Side-chain swaps in a nanobody against a four helix bundle protein

The target was a four helix bundle protein from the Bacteroidota/Chlorobiota group.

Target sequence: MRDFKKFVVWQLSHSLVLNIYQVTKNFPKEEIFGLTSQIRRSFASISYNISEGAGRVSEKEFANFINIALGSSNEAENQLLLAKDLGYISQDDFEILNNDLILIKKQLVSLRNKLIK

Starting nanobody, numbered sequentially along the chain: QVQLQESGGGLVQAGGSLRLSCTTSGFPIVIDAVSWFRQAPGEEREFVGAIQRIGGRTYYADSVKGRFTISRDNAKNTFYLQMNSLKTEDTAVYYCAALRYGGKSYDEPEEMAYWGQGTQVTVSS

This is the structural model for those sequences.
């Protein structure tokens, strides 16, 4: 039985979600049910799908959830760009968060490739 | 997960300046803040200052305010401690340390998840 907490990519995804919650506290109040909630959901979906997949019996099922996590990571990247262009996060913070997300994408691809060999 | 390496220590005359570097490797995504501590012989580790990884907010001990500045270079994964107007009482081994996200205090050595090996700073009169 897989323990999702032992996967490095989950640990990194979890840390990124915590960072997103902290950063988005500074978003305008009118975004509470807009971009704030949307970006938190997309980033959390990355870690949620890793944990869901880790609980599946087959590696093929696990890989399917990793694909969903990759999709969520692309949505999250788009939302980071939007947040930057709206001025909600600084260019420096965007670069840090975007680089963190790129690292997670690479880890997800590596994990999926292992699962579908 | 994270390795920290200090550099830039050395011997400097009182009133002089020195810049320390803390280079991070591994997975910096898990770091909430980088803190600088110092330890003189026979003393406990003393908080010097800290910088948040995201947002870049800085904090300083009263003993170094106005003299020390912490900054970062995201492209190099490096944090700097610029020390100006150095005094002989600044002589110590300087450590960078990382607060993992979820840690409670940037100024408590016990809260740090990762430590560098230290670099010696000696301020001569």

Nothing here was measured: the structures and the effects on binding are all computed predictions.

After I54L, in the nanobody's CDR2 loop, the predicted affinity for the target was about the same. Isoleucine had rested against target residues N19, D93, I96 and L97, and leucine reached the same group. The two side chains differ in branching but share their size and hydrophobicity, which seemed sufficient for this patch. The starting sequence remained the working design.

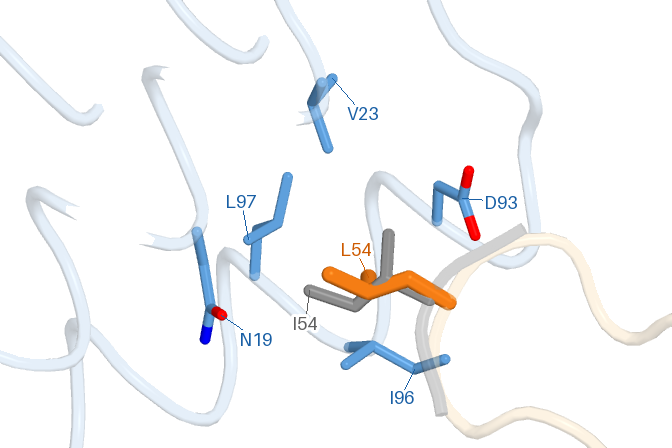
I54L beside target N19, D93, I96 and L97, with the old side chain in gray, the new one in orange and target residues in blue. Only one of the repeated predictions is pictured each time, with dashes for its possible hydrogen bonds; some don't hold up in repeat predictions, and the text doesn't count them.

Set against the working design, the I29V/Y101P variant was predicted to bind far tighter. In CDR1, the smaller valine kept isoleucine's contacts with target L12, L16 and D100, and added a contact with S15 and a backbone hydrogen bond to N19. In CDR3, tyrosine had leaned on target L18 and hydrogen-bonded to its backbone, whereas proline gave up that bond and lay against S15, L18 and N19. More compact side chains may have let both loops settle closer to the helix, though neither swap was tested alone. Both were carried forward.

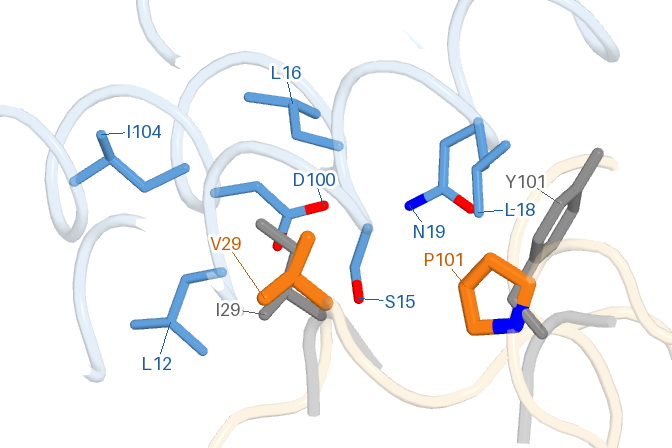
I29V/Y101P with target L12, S15, L16, L18, N19 and D100.

V29L/I54N appeared to impair predicted binding severely. The variant could not be placed reliably on the target, so its contacts were unknown. Leucine added bulk where binder V29 had fitted among target L12, S15 and L16, while asparagine brought a polar amide to a position that had faced target I96 and L97. Either could have been costly, and neither was kept.

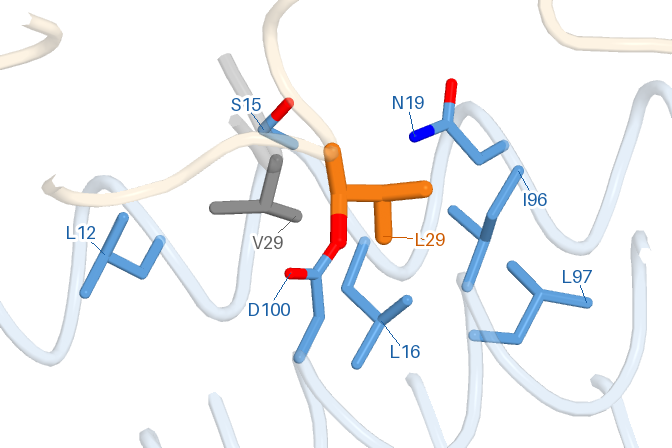
V29L with target L12, S15, L16, N19 and D100.

Versus the working design, R53K/I54V was predicted to bind far worse. Binder R53 had formed a salt bridge with target D100, and binder I54 had covered the neighboring patch around I96 and L97. No dependable model of the new complex emerged. Both swaps look conservative, but lysine lacks arginine's reach and broad hydrogen-bonding head, and valine offers less nonpolar surface than isoleucine. Shortening both residues may have loosened the hold of CDR2, and the pair was dropped.

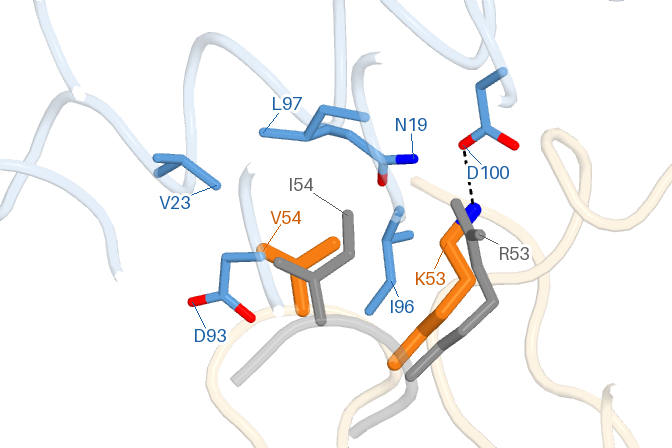
R53K/I54V with target N19, D93, I96, L97 and D100.

The I54F/P101F variant showed much poorer predicted binding. Aromatic rings replaced the isoleucine that had met target I96 and L97 and the proline that had met target S15, L18 and N19. Both positions stayed nonpolar, so size or shape was a plausible problem, but the modelled complex was too uncertain to show where. The working design was unchanged.

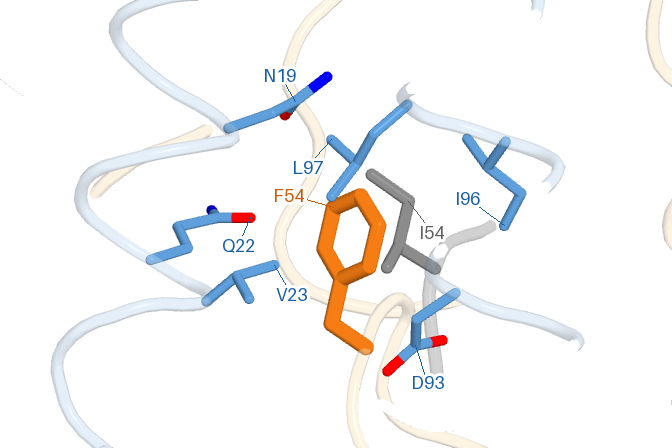
I54F with target N19, Q22, V23, D93, I96 and L97.

After P28T/I54L, the computed affinity was lower. Binder P28 had made no consistent contact, and threonine only grazed target D100. Leucine kept the partners of position 54 and added target V23, while binder P101 lost its contact with target S15. Since I54L alone had been neutral in the starting design, suspicion fell on removing the proline, whose ring may have helped shape CDR1. Neither swap was retained.

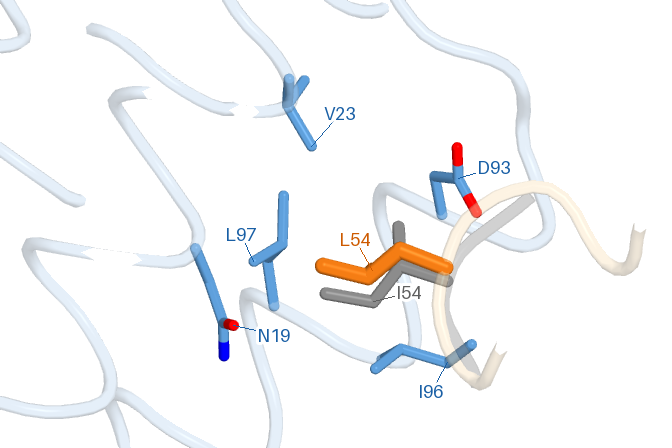
I54L with target N19, V23, D93, I96 and L97.

Compared with the working design, the V29H variant was expected to bind far more weakly. Valine had nestled among target L12, S15, L16 and D100, with its backbone bonded to N19, and histidine left no trustworthy binding arrangement. As this was a single swap, the loss belonged to position 29. A larger, polar ring probably did not suit this close-fitting, partly hydrophobic site, and valine stayed.

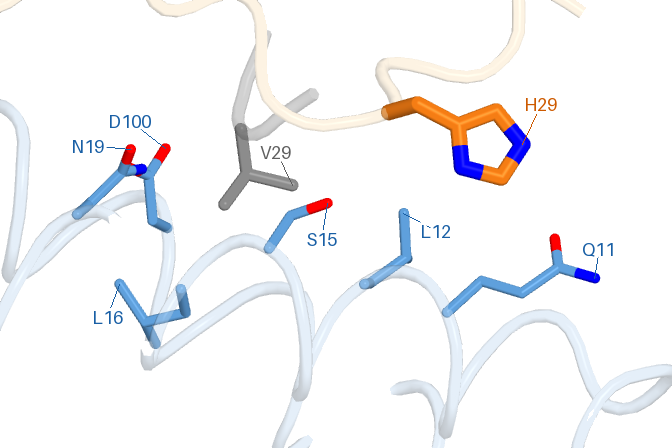
V29H laid onto the earlier design's pose, with target L12, S15, L16, N19 and D100.

V30L appeared to improve binding in the prediction. Valine at this CDR1 position had only brushed target L12 and S15, whereas the longer leucine packed against L12. Elsewhere, binder I54 gained a contact with target V23, and the framework residue Q1 lost its hydrogen bond to target Q11. Fuller hydrophobic contact with target L12 was the likeliest source of the gain, and V30L joined the working design.

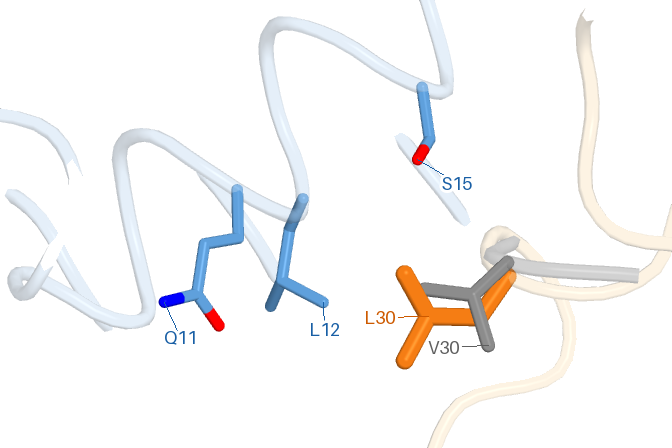
V30L with target Q11, L12 and S15.

Versus this updated working design, I54L was predicted to bind about equally well. Leucine kept target N19, D93, I96 and L97 but lost the contact with V23, which suggested that V23 contributed little. Isoleucine was left in place.

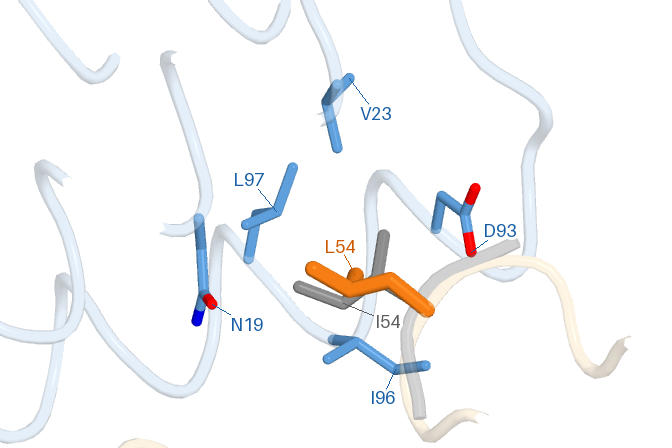
I54L among target N19, V23, D93, I96 and L97.

The Q52K/I54L variant showed better predicted binding. Neither glutamine nor lysine at CDR2 position 52 made lasting contact with the target, and leucine again held the same patch without target V23. Because I54L alone had just been neutral in the same background, the gain pointed to Q52K, by itself or in concert with leucine. The contacts did not explain it, although a longer-range attraction to the acidic target residues D93 and D100 was one possibility. Both swaps were carried forward.

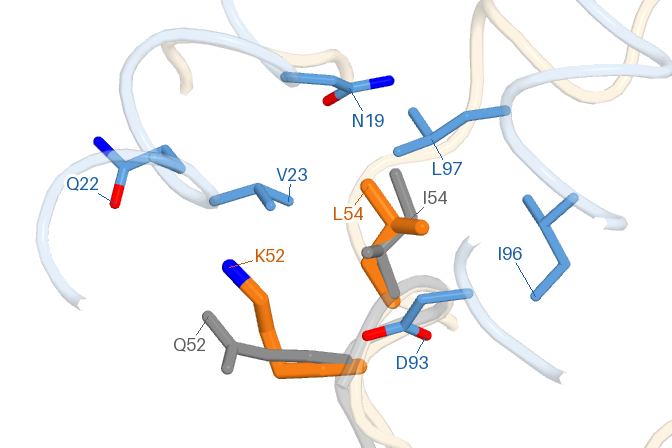
Q52K/I54L with target N19, Q22, V23, D93, I96 and L97.

After F27Y/L30Y, the modelled affinity was lower. Tyrosine at CDR1 position 27 kept phenylalanine's contacts with target V8, L12 and L103, and tyrosine at position 30 spread beyond target L12 to Q11 and S15. Binder L54 picked up target V23, while binder P101 lost target S15. The hydroxyl at position 27 may have been unwelcome among nonpolar neighbors, or the ring at position 30 may have disturbed the seating of CDR3. Both swaps were set aside.

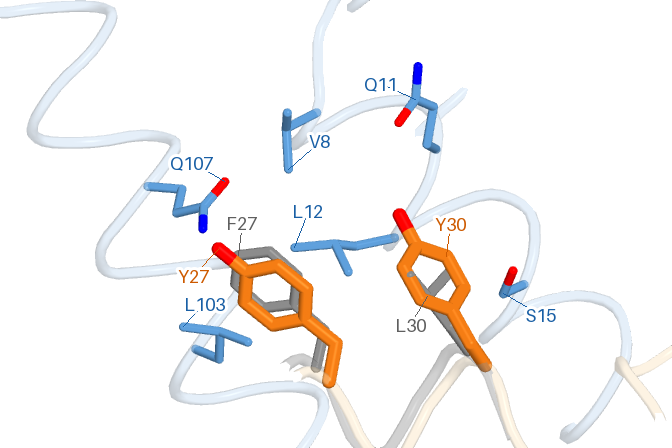
F27Y/L30Y with target V8, Q11, L12, S15, L103 and Q107.

Next to the working design, the L54S variant was predicted to bind far more weakly. Leucine had spanned target N19, D93, I96 and L97, and with serine the nanobody had no well-defined placement. A small polar side chain presumably could not cover the hydrophobic surface of target I96 and L97. This single swap showed how much depended on position 54, and leucine stayed.

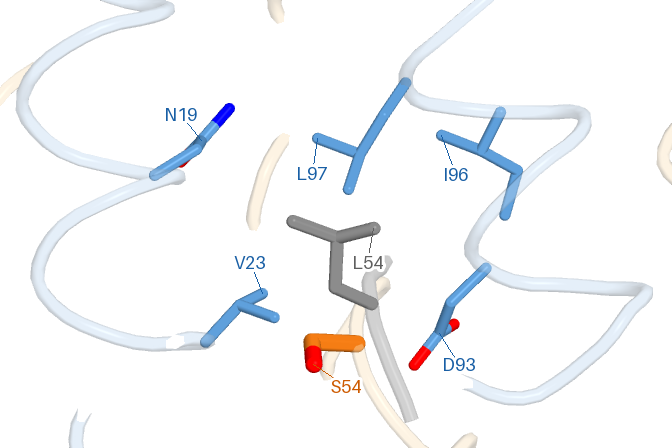
L54S laid onto the earlier design's pose, with target N19, V23, D93, I96 and L97.

V29L/L99R appeared to impair computed binding greatly. Although larger than valine, leucine at position 29 touched only target L12 and D100, losing S15 and L16. CDR3 position 99 had no stable target contact before or after, and binder L54 gained target V23. Leucine may have been too long to sit where valine had, but an effect of the new arginine on the CDR3 loop could not be excluded. The variant was discarded.

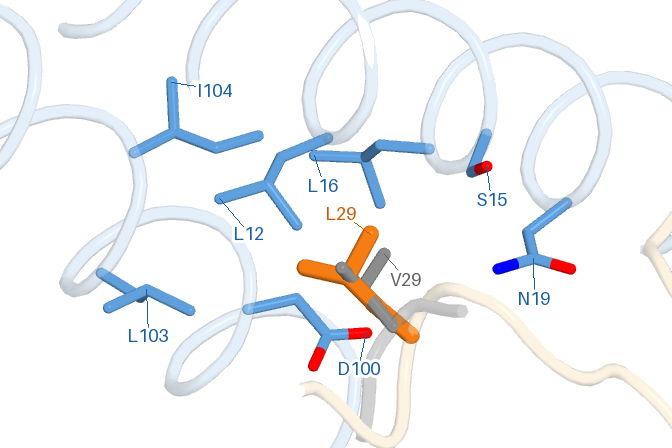
V29L among target L12, S15, L16, N19 and D100.

Versus the working design, F27Y/L54Q was expected to bind far worse. Both swaps added polarity at hydrophobic contacts, those of binder F27 with target V8, L12 and L103 and of binder L54 with target I96 and L97. The new complex was too uncertain for its contacts to be read. The result fitted the losses seen with asparagine and serine at position 54, though the share due to F27Y was unknown. Neither swap was kept.

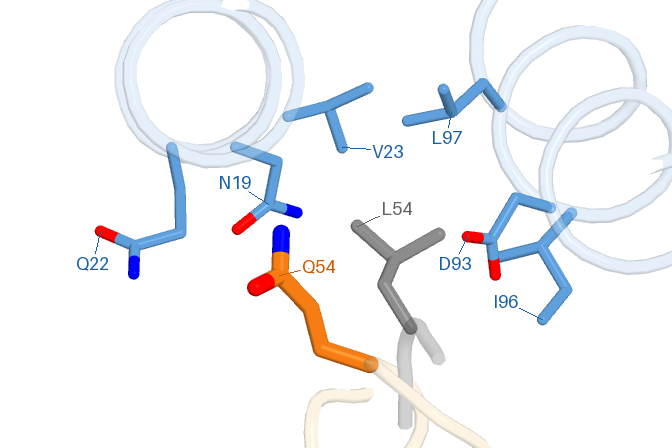
L54Q with target N19, Q22, V23, D93, I96 and L97.

The L30Y/G102S variant showed poorer predicted binding. Tyrosine again extended from target L12 to Q11 and S15, while serine in CDR3, like glycine before it, only skimmed target L18. Binder V29 regained a backbone hydrogen bond to target N19 and binder L54 reached target V23, but binder F27 lost target V8 and binder P101 lost target S15. Both L30Y variants thus cost P101 the same contact, suggesting that the ring gained ground at its neighbors' expense, although losing glycine's flexibility may also have mattered. The working design stood.

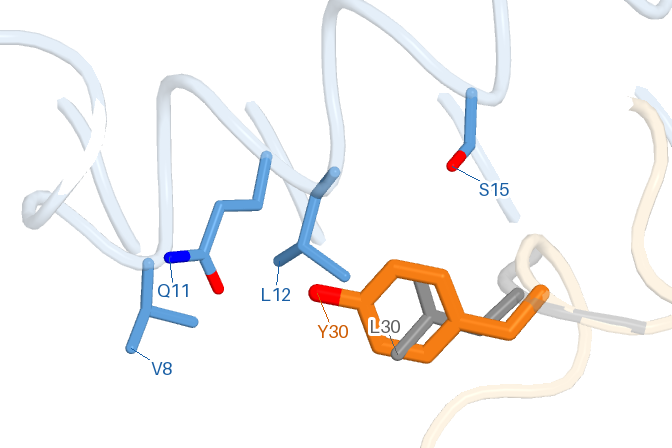
L30Y with target V8, Q11, L12 and S15.

The best design overall carried I29V/V30L/Q52K/I54L/Y101P and was predicted to bind far better than the start, with a confidently modelled interface.

Final sequence: QVQLQESGGGLVQAGGSLRLSCTTSGFPVLIDAVSWFRQAPGEEREFVGAIKRLGGRTYYADSVKGRFTISRDNAKNTFYLQMNSLKTEDTAVYYCAALRPGGKSYDEPEEMAYWGQGTQVTVSS

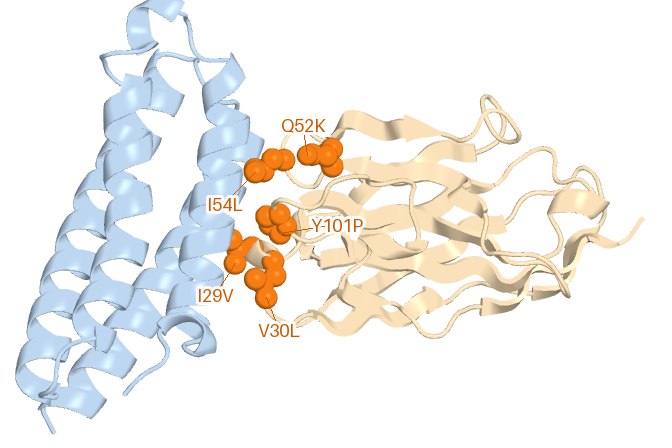
The whole final complex, with the target in pale blue, the binder in pale orange and the side chains that differ from the start as orange spheres.

Against this helical surface, the predictions favored hydrophobic side chains of closely matched size. In CDR1, that meant phenylalanine at position 27 against target V8, L12 and L103, a small valine at 29 among target L12, S15, L16 and D100, and leucine at 30 reaching target L12. In CDR2, it meant leucine or isoleucine at 54 over target I96 and L97, flanked by the salt bridge from binder R53 to target D100 and the backbone hydrogen bond from binder G55 to target D93. Lysine at 52 was favored alongside leucine at 54 despite having no steady contact. In CDR3, proline at 101, introduced together with valine at 29, lay against target S15 and L18.

The predictions most clearly disfavored larger side chains at binder position 29 and polar ones at 54. Variants with tyrosine at 27 or 30, threonine at 28, lysine at 53, valine or phenylalanine at 54, or phenylalanine at 101 also fared worse, but each carried a second swap, so those cautions are less certain.